Q: How does a nanobody grip a surface where small alanines and a leucine lie among charged arginines? That is the problem posed by this site, largely helical with a neighbouring strand and loop, on a PPOX class F420-dependent oxidoreductase from Gammaproteobacteria.

The target is MTDPMAQSDLDSDPAHPPEFASAECINLVTRRRNGAEVATPVWFVPWNDKVCLRTATRFGKVKRLRNDPLVRYAACDWDGKVSGPWLEGRAELILATDARATAIDRLLDARYGERRAEMNRLMQAEGMEPIFIAITADAP

The starting nanobody is QVQLQESGGGLVQPGGSLRLSCAASGSISRFIGMGWYRQPPGKQREWVATIFRDGLTIYADSVKGRFAISRDNAKNTVYLQMNDLKPEDTAVYYCNAQEVIKGSWGQGTQVTVSS

Folding the sequences together gives this model.
Amino acid sequence: MTDPMAQSDLDSDPAHPPEFASAECINLVTRRRNGAEVATPVWFVPWNDKVCLRTATRFGKVKRLRNDPLVRYAACDWDGKVSGPWLEGRAELILATDARATAIDRLLDARYGERRAEMNRLMQAEGMEPIFIAITADAP
Amino acid sequence: QVQLQESGGGLVQPGGSLRLSCAASGSISRFIGMGWYRQPPGKQREWVATIFRDGLTIYADSVKGRFAISRDNAKNTVYLQMNDLKPEDTAVYYCNAQEVIKGSWGQGTQVTVSS
Repeated sequence: MTDPMAQSDLDSDPAHPPEFASAECINLVTRRRNGAEVATPVWFVPWNDKVCLRTATRFGKVKRLRNDPLVRYAACDWDGKVSGPWLEGRAELILATDARATAIDRLLDARYGERRAEMNRLMQAEGMEPIFIAITADAP
Repeated sequence: QVQLQESGGGLVQPGGSLRLSCAASGSISRFIGMGWYRQPPGKQREWVATIFRDGLTIYADSVKGRFAISRDNAKNTVYLQMNDLKPEDTAVYYCNAQEVIKGSWGQGTQVTVSS
């Protein structure tokens, strides 16, 4: 006989509100050395109990995360309009050569389809080196 | 809604082998990937291995070369062959099936590696 509680938890991420399932982006807030916050909408996928995304090594959010891995994030649309509560968490940078990057990359391809394929071609044409981010939500 | 049932756990001596199975109640071919995770005593759950729909496999560094993930689509089953087991492999092992956003988890099976 299966555990009824286990069945109710199989389709949800208890660390993240339901808005994350339908949102196009998260609005990811990273911090400069002086404490100033910079918000950027980014595509994402849930994986390994984390919110995961790809960016490029040359972007400012990567430099900021190397200095301060603490983040805030919320479900949002493409323009950054937030649709749910803000969460706090800690970001880990994952090199493109890491096996985890392969999982994140394939899930992002599946989620965003041709729009991501077009972005991939543009990033390649610009010589951008990818890097991945996994965000672990703070305990409530 | 797919149900996942793990089996094959148990007590084994260091250096030994176990094969875990994860039987799904429906077709596994629609998932982007299926994988194994483990939760060691007193620690958070950690990723172990993934097999993607196209057959590509990836492994956490701590198990690479010792563990092998595979599947049988006709039986809707994913396997984890664990060789050269070490005490640090002691954990509850969970199977996971991943759609793009949603994932399904099994109940877990205990693996204990002890002399």

A: It has to cover the greasy parts while accommodating the charges. The structures and outcomes discussed here all come from computation, not from experiment. Numbering runs sequentially along each chain rather than by an antibody scheme. Every mutation is in the binder, and each variant is compared with the template, the best design so far.

Q: In CDR2, F52 rests against the target's T102, A103 and R106. What does F52D do?

A: Predicted affinity falls sharply, and the model finds no reliable way to dock the variant. Aspartate might seem a partner for the arginine, but it probably cannot replace the ring's broad nonpolar cover of the helix.

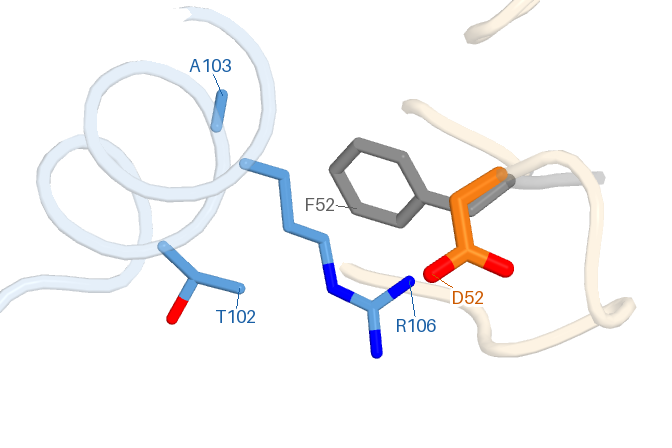
F52D, laid onto the earlier design's pose, is shown with target T102, A103 and R106, the old side chain gray, the new one orange and the target's residues blue. Here and below, any dashes link polar atoms that lie close in one sampled model; the text counts only contacts that most of the models share.

Q: F31, in CDR1, has no consistent contact with the target. What about F31Y?

A: Predicted affinity increases, and this becomes the template. The tyrosine makes no lasting contact either. The binder's pose shifts, but the contacts do not explain the gain.

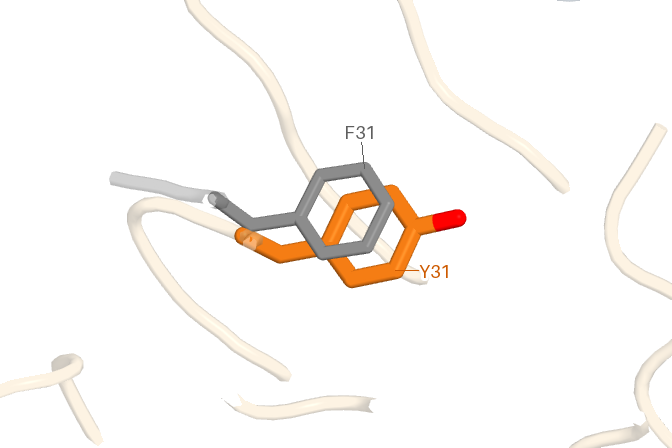
F31Y is shown with no target residue near enough to draw.

Q: I58, in CDR2, lies against target A99, T102 and A103. How does I58E fare?

A: It is far less likely to bind, by the model, and has no dependable pose. Those small residues offer nothing to offset a buried carboxylate, which may be the trouble.

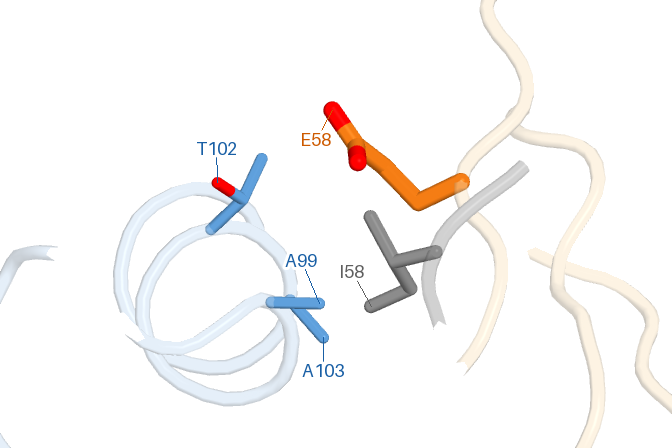
I58E is shown with target A99, T102 and A103.

Q: In CDR3, I101 touches target A21, P46 and R111. What happens with I101K?

A: Predicted affinity decreases. Lysine still leans on R111, but brings a like charge close to it and leaves A21 and P46. Repulsion and lost packing plausibly outweigh a new hydrogen bond from binder Q98 to the target's P46 backbone.

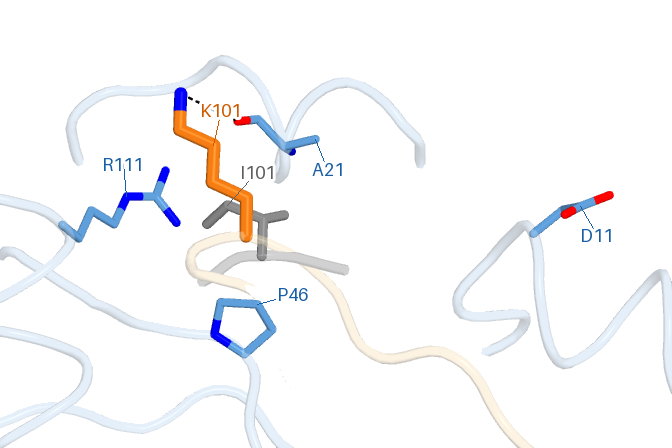
I101K is shown with target D11, A21, P46 and R111.

Q: G103, also in CDR3, just grazes target S12. And G103S?

A: The variant is superior by the score and takes over as template. Serine brushes target L10, D11 and S12. A small polar group may suit this edge, though such faint contacts are a thin explanation.

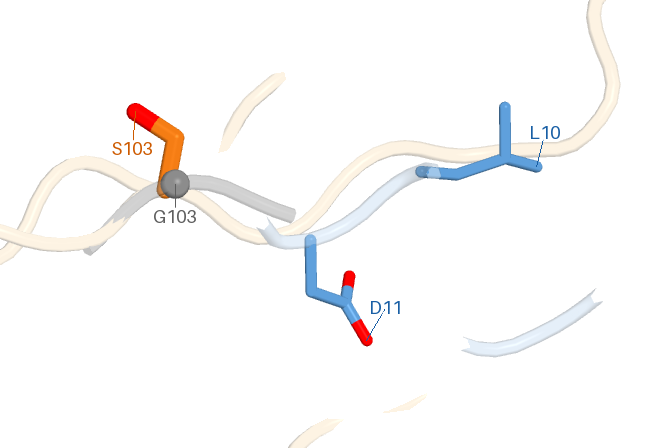
G103S is shown with target L10 and D11.

Q: I32, in CDR1, sits on target L107, while S103 skims target L10, D11 and S12. What comes of I32L with S103P?

A: Predicted affinity falls. The leucine meets target A110 instead of L107, and the proline holds no steady contact. This variant alone cannot say which mutation is responsible.

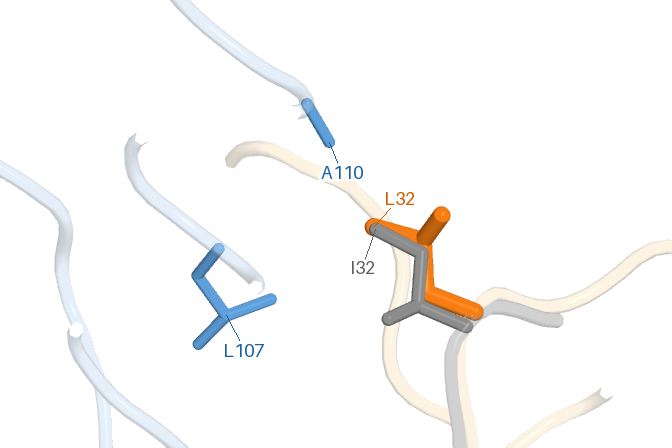
I32L is shown with target L107 and A110.

Q: V100, in CDR3, packs against target A110 and R111, and I101 against target A21, P46 and R111. What about V100D with I101R?

A: The pair is far inferior by the score. Aspartate keeps only A110, and the new arginine loses the packing and puts positive charge near R111. Binder I32 gains target A110, and the binder's W47 gains a backbone hydrogen bond with target N48. Charging two nonpolar contact positions is the likely cost, but the shares cannot be separated.

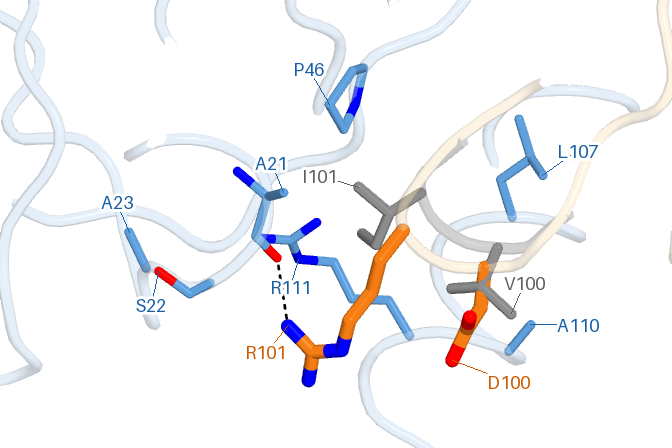
V100D and I101R are shown with target A21, S22, A23, P46, L107, A110 and R111.

Q: Take I32L by itself, where the isoleucine contacts target L107. What then?

A: Predicted affinity is essentially unchanged, so the template stays. Leucine again trades L107 for A110, apparently an even exchange. That points to S103P as the cause of the earlier pair's decline, perhaps because proline constrains the backbone or lacks serine's hydroxyl.

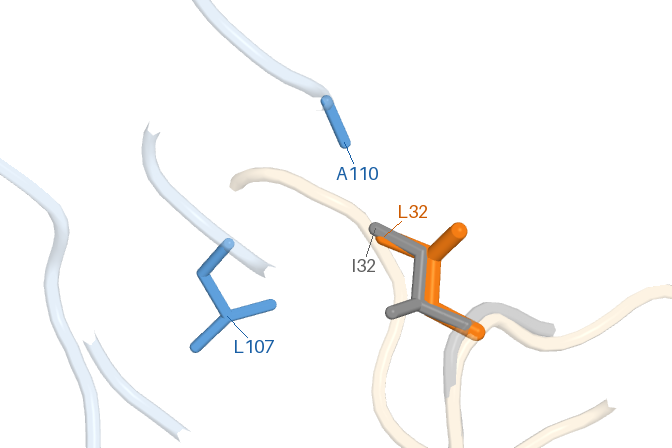
I32L is shown with target L107 and A110.

Q: F52 covers target T102, A103 and R106, and I101 covers target A21, P46 and R111. How does F52L with I101Q do?

A: Predicted affinity decreases steeply, and no trustworthy pose emerges. Either mutation could be responsible. Together with F52D, the result is consistent with a need for the aromatic ring, but does not prove it.

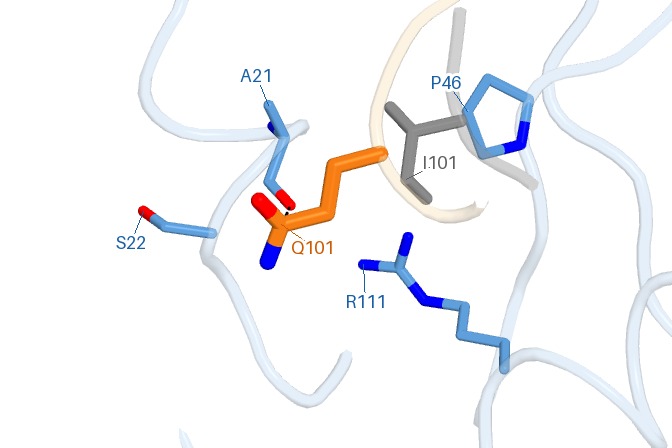
I101Q is shown with target A21, S22, P46 and R111.

Q: S103 lightly touches target L10, D11 and S12. What is the effect of S103L?

A: By the model, the variant is less likely to bind. Leucine only grazes target S8, D9 and S12, and the loss comes even though binder I32 gains target A110 and binder Q98 hydrogen-bonds to the target's P46 backbone. A bulky nonpolar group may be poorly matched to this polar stretch.

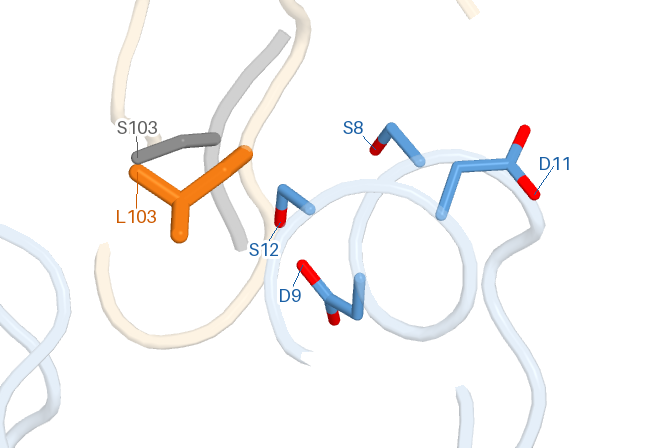
S103L is shown with target S8, D9, D11 and S12.

Q: Next door, S104 makes no persistent contact with the target. Does S104T matter?

A: Predicted affinity holds about level, and the mutation is not kept. Threonine also stays out of steady contact, so its extra methyl presumably has little to act on.

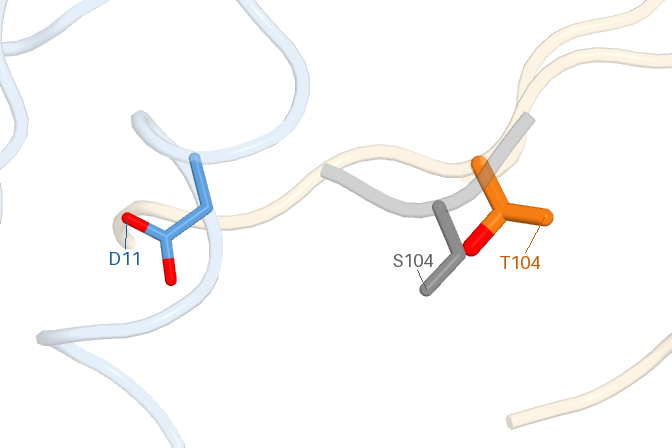
S104T is shown with target D11.

Q: Back at I58, which packs against target A99, T102 and A103, what does I58Y give?

A: Predicted affinity falls a long way, with no convincing pose. Since both glutamate and tyrosine fare badly, the position seems to need a compact nonpolar side chain. The ring may be too large to sit against the helix.

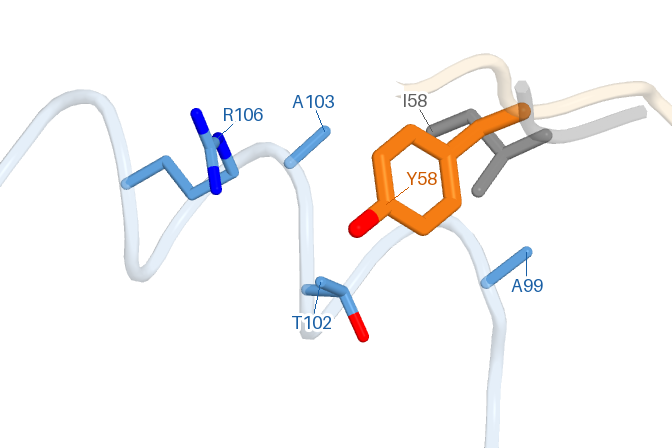
I58Y is shown with target A99, T102, A103 and R106.

Q: I32 rests on target L107, and its neighbour G33 has no stable contact. What about I32L with G33M?

A: Predicted affinity rises, making this the new template. Methionine reaches target A103 and L107, and the leucine now stays on L107. Binder Q98 gains the hydrogen bond to the target's P46 backbone, while binder I58 gives up target T102 and A103. Because I32L alone is neutral, methionine filling space against the helix is the likely source of the gain, though it may depend on the leucine beside it.

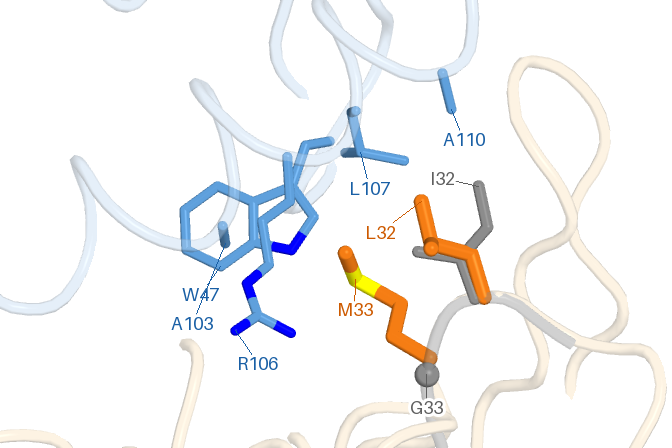
I32L and G33M are shown with target W47, A103, R106, L107 and A110.

Q: I101 still contacts target A21, P46 and R111. What does I101E do?

A: This variant is inferior by the score. Glutamate packs against R111 and forms a salt bridge with it, but loses A21 and P46. With either charge unfavourable here, nonpolar packing appears to count for more than pairing with the arginine.

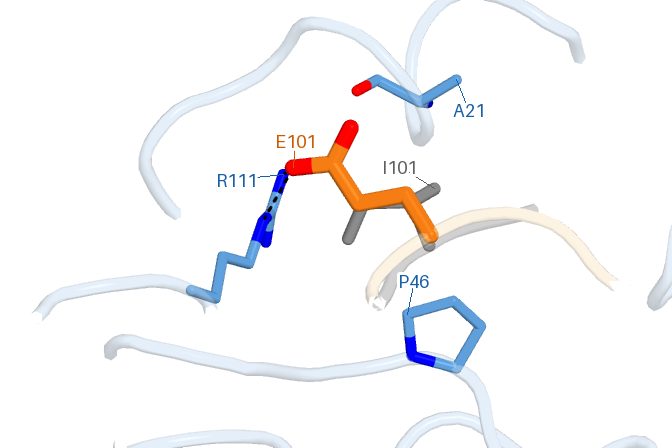
I101E is shown with target A21, P46 and R111.

Q: V100 lies on target A110 and R111, and I101 on target A21, P46 and R111. How does V100T with I101T compare?

A: Predicted affinity is about the same, and the template is retained. The threonines preserve those contacts except for A21. Being uncharged and branched like valine and isoleucine, they can probably stand in by shape.

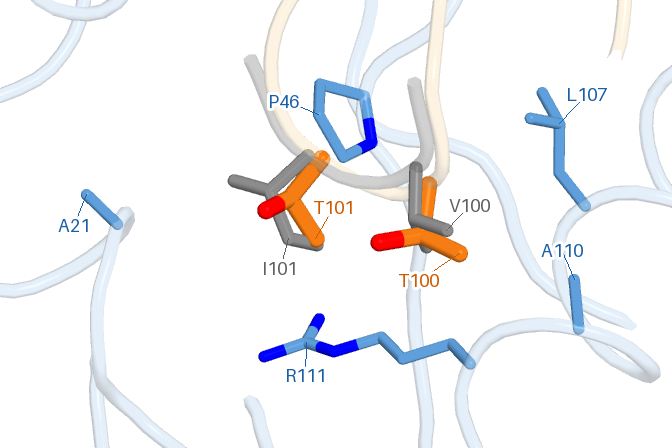
V100T and I101T are shown with target A21, P46, L107, A110 and R111.

Q: Which design comes out best overall?

A: The one carrying F31Y, I32L, G33M and G103S. Its predicted affinity is far above that of the starting nanobody, and its interface is modelled with confidence.

Its sequence is QVQLQESGGGLVQPGGSLRLSCAASGSISRYLMMGWYRQPPGKQREWVATIFRDGLTIYADSVKGRFAISRDNAKNTVYLQMNDLKPEDTAVYYCNAQEVIKSSWGQGTQVTVSS

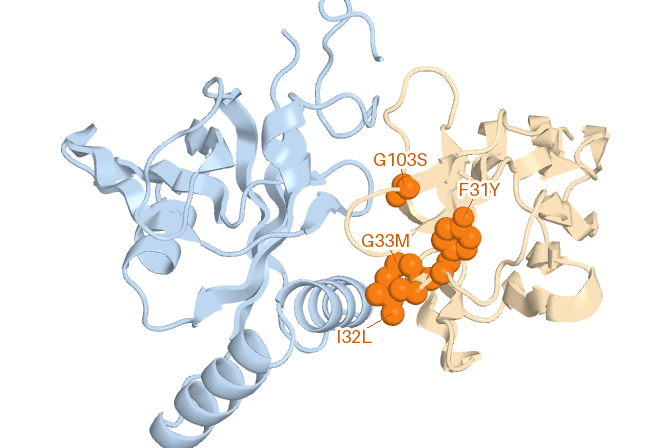
The whole final complex is shown with the target pale blue, the binder pale orange and the side chains that differ from the start as orange spheres.

Q: So what does this target want from a binder?

A: The predictions favor nonpolar cover along the target helix from A99 to R111. That means the binder's aromatic F52 over T102, A103 and R106, its compact I58 by A99, and its L32 and M33 around L107. Binder positions 100 and 101 suit uncharged, branched side chains against target A110, R111 and P46, with threonines tolerated. At the margins, the model prefers a small polar serine at binder position 103 and, for unclear reasons, tyrosine at 31.

Other modelled contacts are never varied, so their worth is untested. Binder D54 and R45 form salt bridges with target R106 and D49, binder L56 packs against target R106, and binder Q98 hydrogen-bonds to the target's P46 backbone. In the framework, the binder's Y37 and W47 both meet the target's W47 and N48.

The predictions argue against acidic residues at binder positions 52 and 58, a bulky ring at 58, either charge at 101, and leucine or probably proline at 103. A nearby target arginine is not, in these models, reason enough to trade a well-packed side chain for a charged one.